# PurS nanobody: the interface, residue by residue

The target is the PurS subunit of phosphoribosylformylglycinamidine synthase from Propionibacteriaceae, and the binder is a nanobody.

Target sequence: MGFFSRSKSNKSADNNKSSQQEQVAPGQVSETDRAKRVVVNVMPKPEILDPQGKAVSASLRRLGYEGLSVRQGKRFEIEVEGEITDERLEQIRHAAETLLANTVIEKFDVTVEMA

Starting nanobody: EVQLQASGGGLVQAGGSLRLSCAASGRTRYLFYTAWFRQAPGKEREFVTAIRLNLGDTSYTDSVKGRFTISRDNAKNTVYLEMNSLKPEDTAVYYCATTPSLLSDGRPEESRYNYWGQGTQVTVSS

Modelled complex:
């Protein structure tokens, strides 16, 4: 049942199913220039204790993995309806600053992941 | 897929002025910061100044405040550094760098910048 639904037809079936946006003709935005989503990465500031990363580092030593130090963070993948505009990105940056990160102890960055 | 071209360096007497340019090409749509770094012979590369491309706010290292001005022309994908009242200690290779990351803090370490220009030599003679 599911085998044919993932349809392998490229030009007439396969390719069209996976790539309405892959119909790149001359003079149109290429697939490699298309924004896919917004990503917010959050990490503890370097000077801030990271208890979860320290716990993971200790566990790795107990398991025999030597010479590794771990710091743990969060990644948010944000789907945006419509075009990812500068205004939209500043809104997401503000959300990251106020909701997604505790900026007293964490730093973050906002990037656009390209297709 | 982003290329940066830094230009405008040269030899100038102390107290003189130069204007550097950093032209970006390729996939430039989601670049957020452009910064200038410099490296004197035998020294570590150091931050000079940065500009946020969409909003225009700027930051400067203390030793250049009041003497250097960073600006942008988004239509040309070019960032400029006007250097006035130049001193011999400003002698260095100047590199522009850009990042697709919208940063939460203002301390731009080199590791935050993904694309780098070749550099342009600035020499200030006494």
């Amino acid at each position: 049942m599911g085998f044919f639904s993932r349809s392998k037809s490229n030009k007439s079936a396969d390719n069209n199913k996976s790539s309405q946006q892959e119909q790149v003709a001359p003079g149109q935005v290429s697939e490699t220039d298309r924004a896919k989503r917004v990503v917010v990465n959050v990490m503890p500031k370097p000077e801030i204790l990271d208890p979860q990363g320290k716990a993971v580092s200790a566990s790795l030593r107990r398991l025999g993995y030597e010479g590794l130090s771990v710091r743990q963070g969060k990644r948010f993948e944000i789907e945006v309806e419509g075009e990812i505009t500068d205004e939209r990105l500043e809104q997401i940056r503000h959300a990251a600053e106020t909701l997604l990160a505790n900026t007293v102890i964490e730093k973050f960055d906002v990037t656009v992941e390209m297709a | 897929e982003v290329q940066l071209q830094a230009s405008g360096g040269g030899l100038v007497q102390a107290g003189g002025s130069l204007r550097l340019s950093c032209a970006a090409s390729g996939r430039t749509r989601y670049l957020f910061y452009t910064a200038w770094f410099r490296q004197a012979p035998g020294k570590e590369r150091e931050f000079v100044t940065a500009i946020r491309l969409n909003l225009g706010d700027t930051s400067y290292t203390d030793s250049v405040k009041g003497r250097f001005t960073i600006s942008r022309d988004n239509a040309k994908n070019t960032v400029y550094l006007e250097m006035n009242s130049l001193k011999p200690e400003d002698t260095a290779v100047y590199y522009c760098a850009t990042t697709p990351s919208l940063l939460s803090d203002g301390r731009p370490e080199e590791s935050r910048y993904n694309y780098w220009g070749q550099g342009t030599q600035v020499t200030v003679s006494s």

Residues are numbered sequentially along each chain, not by an antibody scheme. Structures and outcomes alike are computed, not measured: each effect rests on how a structure prediction model scores the interface.

## The site

The target offers a helix carrying Asp86, Leu89, Glu90 and Arg93, beside a strand running from Lys107 to Met114. Acidic and basic side chains surround greasy ones (Leu89, Val110, Val112, Met114). In the starting model, the nanobody's CDR1 covers Leu89 and the end of the strand, CDR2 faces Glu90 and Arg93, and CDR3 runs along the strand, pairing with its backbone.

## CDR1 and CDR2 contacts, with position 101

The first design is Arg52Lys/Ser101Asp. Arg52, in CDR2, forms a salt bridge with the target's Glu90 but also sits near its Arg93, a like charge. Ser101, in CDR3, only grazes Asp109, Val110 and Thr111. The pair is computed to be strongly unfavorable, and the model settles on no reliable pose, so the new contacts can't be read. One likely factor is that Asp101 brings a negative charge towards the target's Asp109.

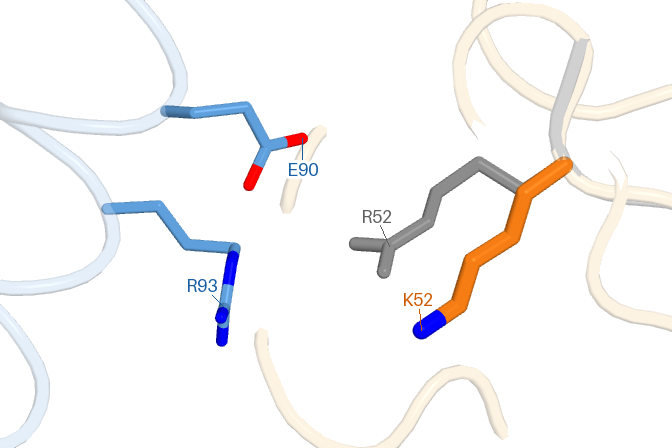
Arg52Lys near target Glu90 and Arg93, with the old side chain gray, the new one orange and the target's residues blue. Only one of the repeated predictions is pictured each time, with dashes for its possible hydrogen bonds; a bond that most other predictions lack is treated as absent in the text.

Arg29Ser/Ser101Ala starts again from the original nanobody. Arg29, in CDR1, holds a salt bridge with the target's Asp86; Ser101 is as before. This design is computed to be neutral, neither better nor worse, and isn't carried forward. The pose shifts: Ser29 hydrogen-bonds to target Glu31 through both backbone and side chain, Ala101 rests on Asp109, and the binder's Asn77 meets Phe3. These contacts may offset the lost salt bridge.

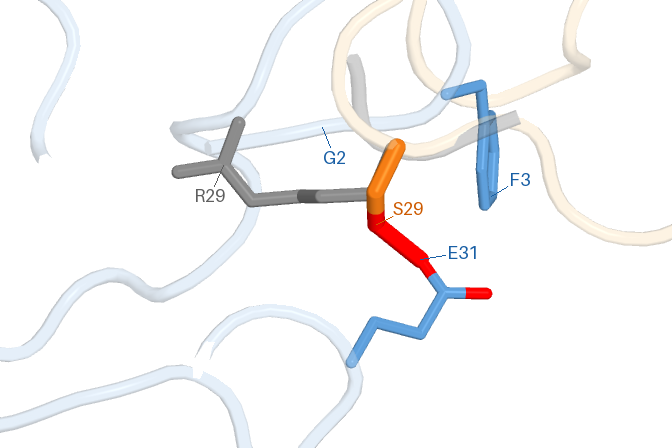
Arg29Ser, with target Gly2, Phe3 and Glu31.

Next comes Tyr30Leu/Ser101Ala. Tyr30, in CDR1, is a hub: it lies against the target's Ala35, Ile84, Leu89, Val112 and Met114, and its side chain hydrogen-bonds to the backbone of Ile84. The design is a poorer predicted binder, and its pose is too uncertain to interpret. Leucine is greasy but has neither the ring nor the hydroxyl, which probably matters here. Ala101 was also present in the neutral design above, though that doesn't clear it in this one.

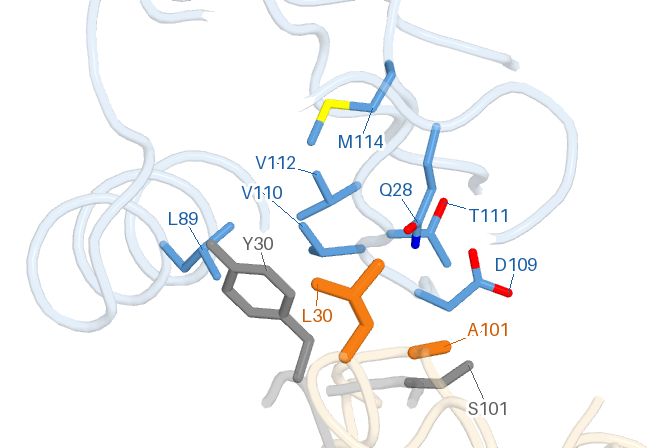
Tyr30Leu and Ser101Ala, with target residues including Leu89, Asp109, Val112 and Met114.

## CDR3 along the target strand

Ser101Thr/Asp105Glu changes two CDR3 residues. Ser101 makes only slight contact with the strand, and Asp105 has no lasting contact with the target. The result is a predicted gain, and both replacements enter the current lead. In a different pose, Thr101 lies against target Asp109 and hydrogen-bonds to Thr111, while Glu105 comes just within reach of Lys45 and Lys107. Threonine's extra methyl group, with the hydroxyl retained, plausibly helps.

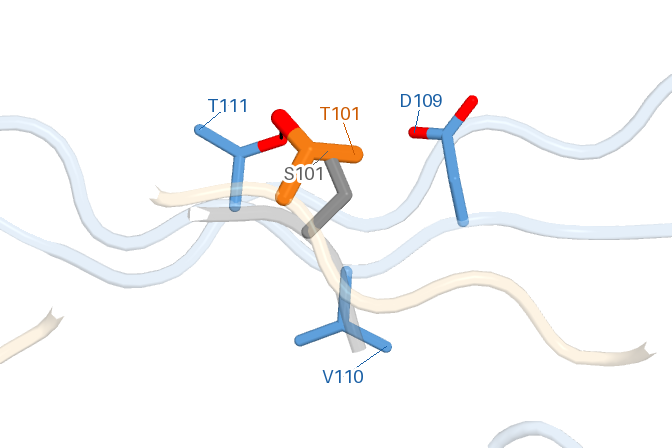
Ser101Thr beside target Asp109, Val110 and Thr111.

Pro100Trp/Ser111Asp is tested on that lead. Pro100 lightly touches the target's Val110, Thr111 and Val112; Ser111 touches nothing. The design is expected to reduce affinity. Yet Trp100 gains a contact with Met114 as the pose shifts, and Asp111 still reaches no target residue. The contacts don't explain the loss.

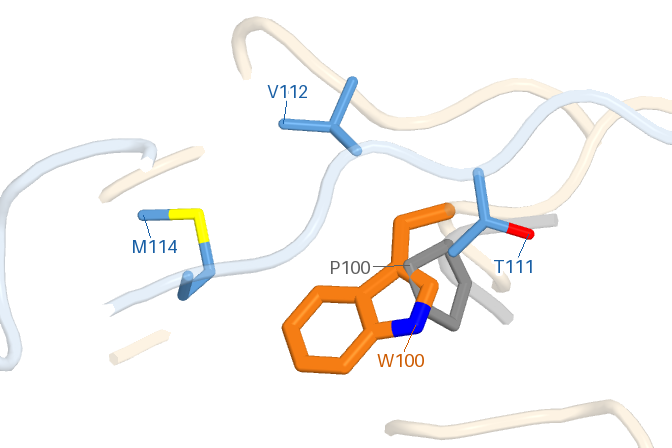
Pro100Trp near target Thr111, Val112 and Met114.

Phe32Tyr/Ser104Asp pairs a CDR1 change with a CDR3 change. Phe32 covers the target's Leu89. Ser104 sits against Phe108, pairs with it backbone to backbone, and adds a side-chain hydrogen bond to its backbone. A large predicted loss follows, with no dependable pose to inspect. Aspartate is bulkier than serine and charged, which may not suit this snug position, but the tyrosine could also contribute.

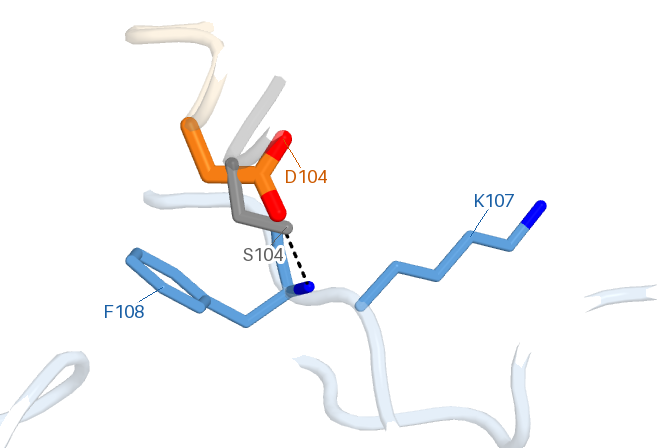
Ser104Asp beside target Lys107 and Phe108.

In Thr101Ile/Ser104Tyr, the outgoing Thr101 contacts the target's Asp109 and hydrogen-bonds to Thr111, while Ser104 has the Phe108 contacts just described. The current lead remains the better predicted binder. In the altered pose, Ile101 touches Asp109 and Thr111 without the hydrogen bond. Tyr104 keeps the backbone pairing and spreads over Glu97, Thr103 and Phe108, but its side chain no longer hydrogen-bonds to Phe108's backbone. Tyrosine's size may be part of the problem.

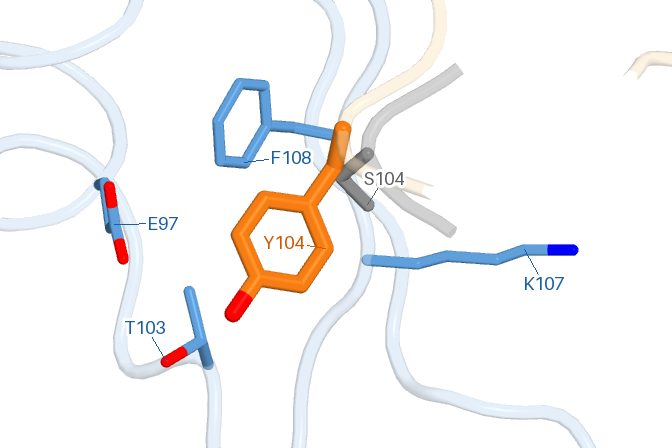
Ser104Tyr, with target Glu97, Thr103, Lys107 and Phe108.

## The start of CDR3 and its neighbors

Leu55Arg/Pro100His reaches into CDR2 as well as CDR3. Leu55 has no settled partner on the target, and Pro100 only brushes the strand. The design is computed to be favorable, so Arg55 and His100 join the lead. The pose shifts; His100 pairs backbone to backbone with the target's Val112 and rests on Met114, and the binder's Asn54 meets Phe4. Arg55 lies near Arg93, a like charge, so the visible benefit is more likely on the histidine side, though the two aren't separated.

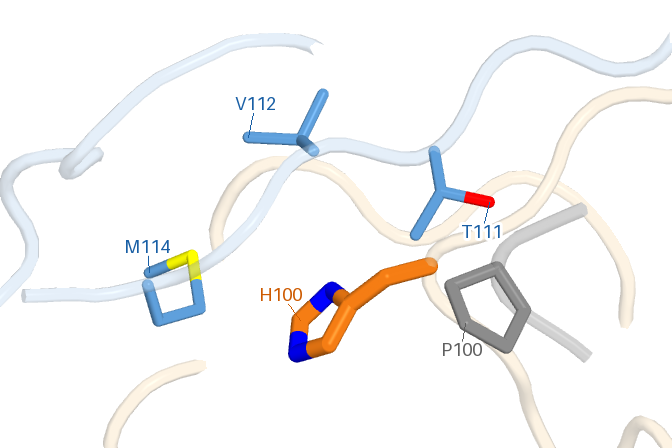
Pro100His beside target Thr111, Val112 and Met114.

His100Trp/Pro108Asp replaces that histidine, with its Val112 pairing and Met114 contact, along with Pro108, a CDR3 residue that doesn't touch the target. This is a much poorer predicted binder. Trp100 merely skims Val110 and Thr111. Arg52 regains its salt bridge with target Glu90, but Phe32 loses Val112, Arg29 loses Glu83 and Asn54 loses Phe4. Tryptophan's bulk may be hard to fit at position 100.

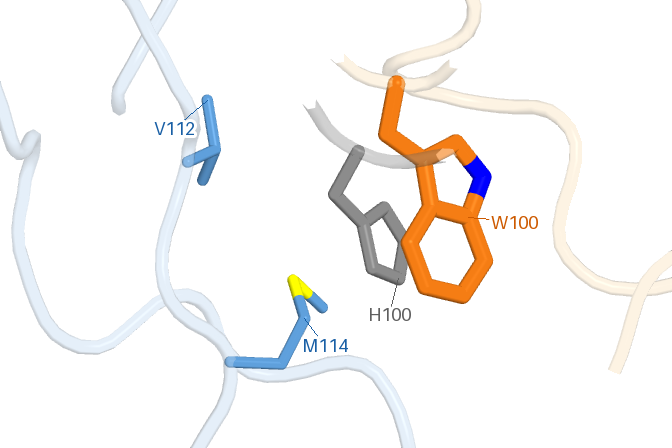
His100Trp, with target Val112 and Met114.

Glu105Asp/Pro108Ser goes back to the lead. Glu105 now lies along the target's Lys107, and Pro108 remains free of contacts. The model computes the change to be highly unfavorable. Asp105 ends up near Asp109, a like charge, and Ser108 contacts nothing. Elsewhere, Ser104 loses its backbone pairing with Phe108, and Leu102 loses Arg93. The shorter acid may be less able to stay with the lysine.

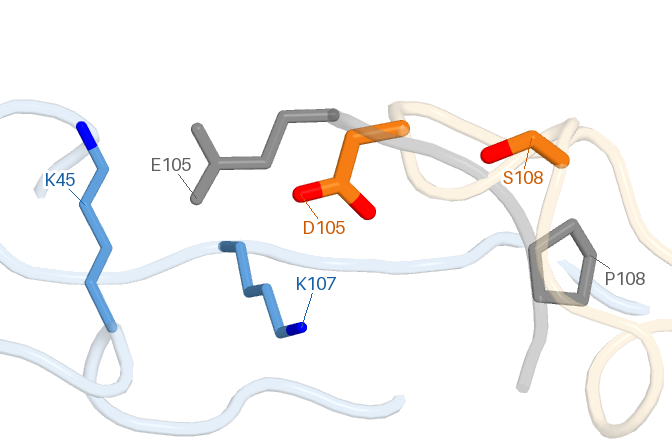
Glu105Asp and Pro108Ser, with target Lys45 and Lys107.

Arg27Lys/Ser104Thr/Glu105Asp makes three replacements. Arg27, in CDR1, hydrogen-bonds to the backbone of the target's Thr32 and Ala115 and lies against Thr32 and Met114; Ser104 holds Phe108 and Glu105 holds Lys107. Affinity is expected to be greatly reduced. Lys27 touches only Asp33. Thr104 keeps its side-chain hydrogen bond but not the backbone pairing, while Asp105 does form a salt bridge with Lys107. That salt bridge evidently doesn't rescue the design; the lost hydrogen bonds may weigh more.

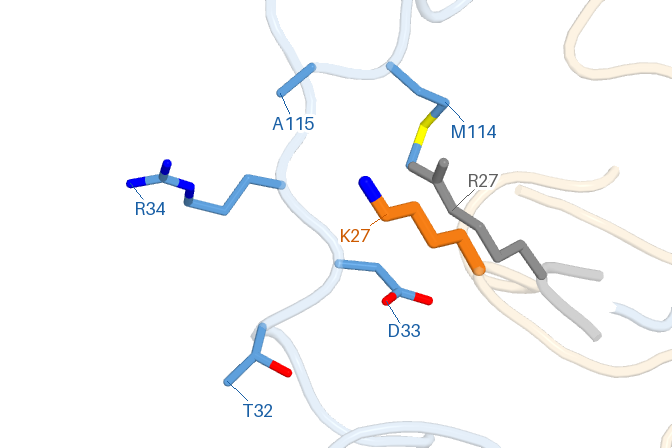
Arg27Lys, with target Thr32, Asp33, Arg34, Met114 and Ala115.

## CDR2 beside the helix, and the middle of CDR3

Arg52Leu/Leu103Met follows. In the lead's pose, Arg52 has only a marginal contact with the target's Arg93, and Leu103 lies on Asp109. Together the replacements bring a predicted gain, and both are kept. Leu52 touches nothing on the target, and Met103 stays on Asp109. Removing a positive charge near Arg93 is a plausible benefit; Arg52Lys, tried earlier, would have retained that charge.

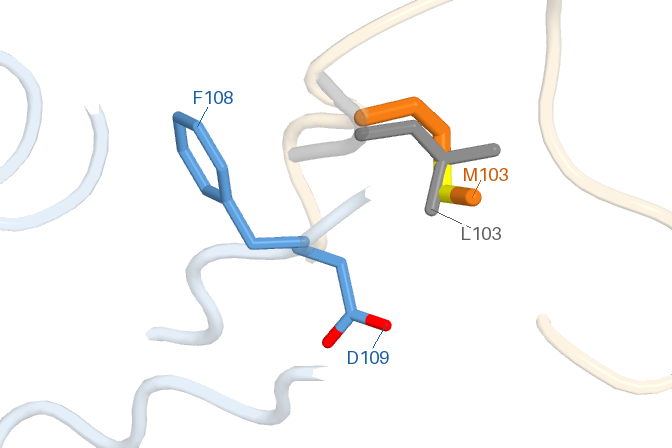
Leu103Met beside target Phe108 and Asp109.

Asn54Leu/Arg107Val alters a CDR2 residue and a CDR3 residue, neither with a steady target contact in the lead. Predicted affinity is essentially unchanged, and the lead stays as it was. Although the pose shifts, Leu54 and Val107 also find no lasting partner, which is consistent with the flat result.

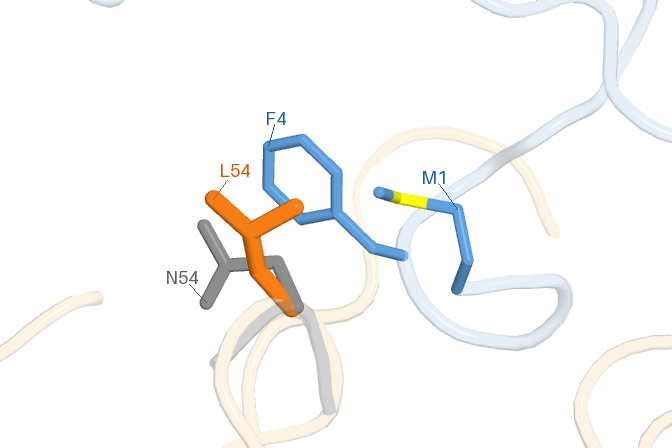
Asn54Leu, with target Met1 and Phe4.

Tyr33His/Asn54Leu/Pro108Asp brings Leu54 back in other company. None of the three outgoing residues has a settled target contact. This combination is a better predicted binder than the lead and replaces it, with all three changes carried forward. Leu54 now lies against the target's Asp86, Leu89 and Glu90, and Arg55 forms a salt bridge with Glu90. His100 gives up Val112 and Met114, and Thr101 its hydrogen bond to Thr111. Greasy contact with Leu89 probably helps; His33 and Asp108 touch nothing, so their share is unknown.

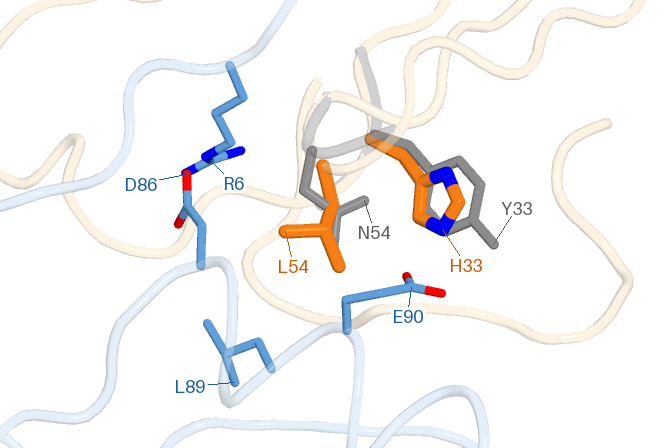
Asn54Leu and Tyr33His, with target Arg6, Asp86, Leu89 and Glu90.

Leu102Pro/Ser104Thr targets the strand-pairing part of CDR3. Leu102 covers the target's Arg93 and Val110 and pairs with Val110's backbone; Ser104 does the same with Phe108's. The outcome is a severe predicted loss, without a pose firm enough to read. Proline is rigid and smaller than leucine, a likely handicap here, but Thr104 may share the blame.

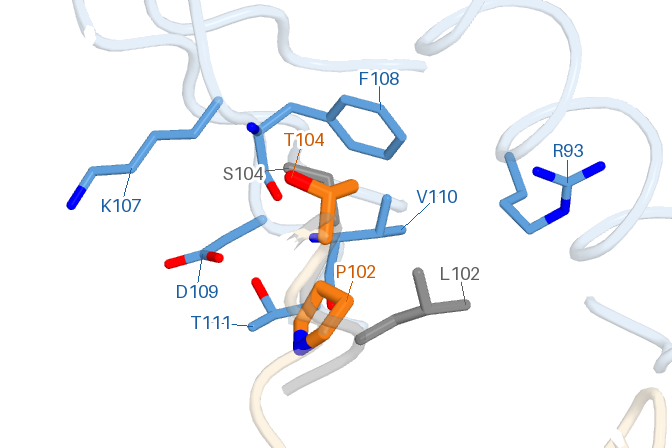
Leu102Pro and Ser104Thr along the target strand from Lys107 to Thr111, with Arg93.

Leu54Asn/Met103Phe takes away Leu54, with its contacts to Asp86, Leu89 and Glu90, and Met103, which lightly touches Phe108 and Asp109. Affinity is expected to fall sharply. Asn54 barely reaches Glu90, while Phe103 has the same light contacts as methionine. Phe32 also loses Val112, and Thr101 loses Thr111. Asparagine is polar and smaller, so it probably can't replace leucine's greasy contact.

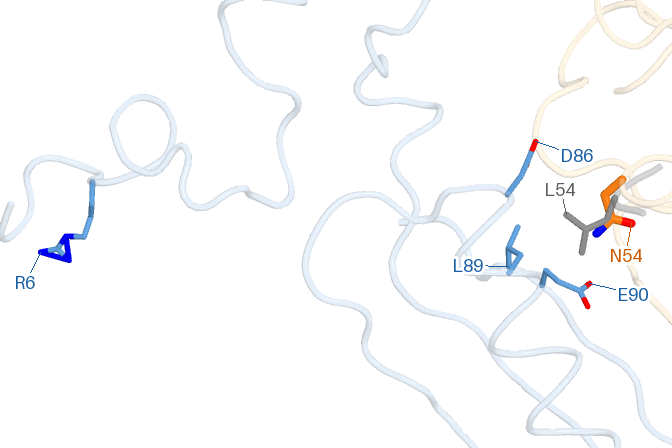
Leu54Asn, with target Arg6, Asp86, Leu89 and Glu90.

## The best design and what the site wants

The best design is therefore the lead that gained His33, Leu54 and Asp108, a far better predicted binder than the starting nanobody.

Final nanobody: EVQLQASGGGLVQAGGSLRLSCAASGRTRYLFHTAWFRQAPGKEREFVTAILLLRGDTSYTDSVKGRFTISRDNAKNTVYLEMNSLKPEDTAVYYCATTHTLMSEGRDEESRYNYWGQGTQVTVSS

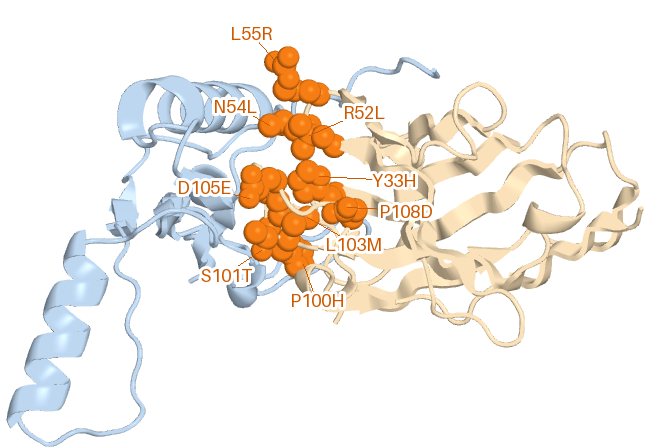
The whole final complex, with the target pale blue, the nanobody pale orange and the side chains changed from the start shown as orange spheres.

The predictions favor a greasy and aromatic center: Tyr30 over Leu89, Val112 and Met114, Phe32 beside it, and Leu54 against the helix. Leu54 helps only in a pose where it reaches Leu89. Around this center, charges should meet their opposites: Arg55 with Glu90, Arg29 with Glu83, and Glu105 with Lys45 and Lys107. Arg29 may be less critical, since serine there was neutral alongside Ala101.

Along the strand, Leu102 and Ser104 are best left alone. Every design that changed Ser104, to aspartate, tyrosine or threonine, lost predicted affinity, though always with other replacements present. Position 101 favors threonine; an acid facing Asp109 looks risky. At position 105, glutamate is favored over aspartate. Tryptophan at position 100 fared poorly in both designs that carried it, and a positive charge at position 52 seems dispensable. Most replacements were tested together, so these are leanings of the model, not isolated effects.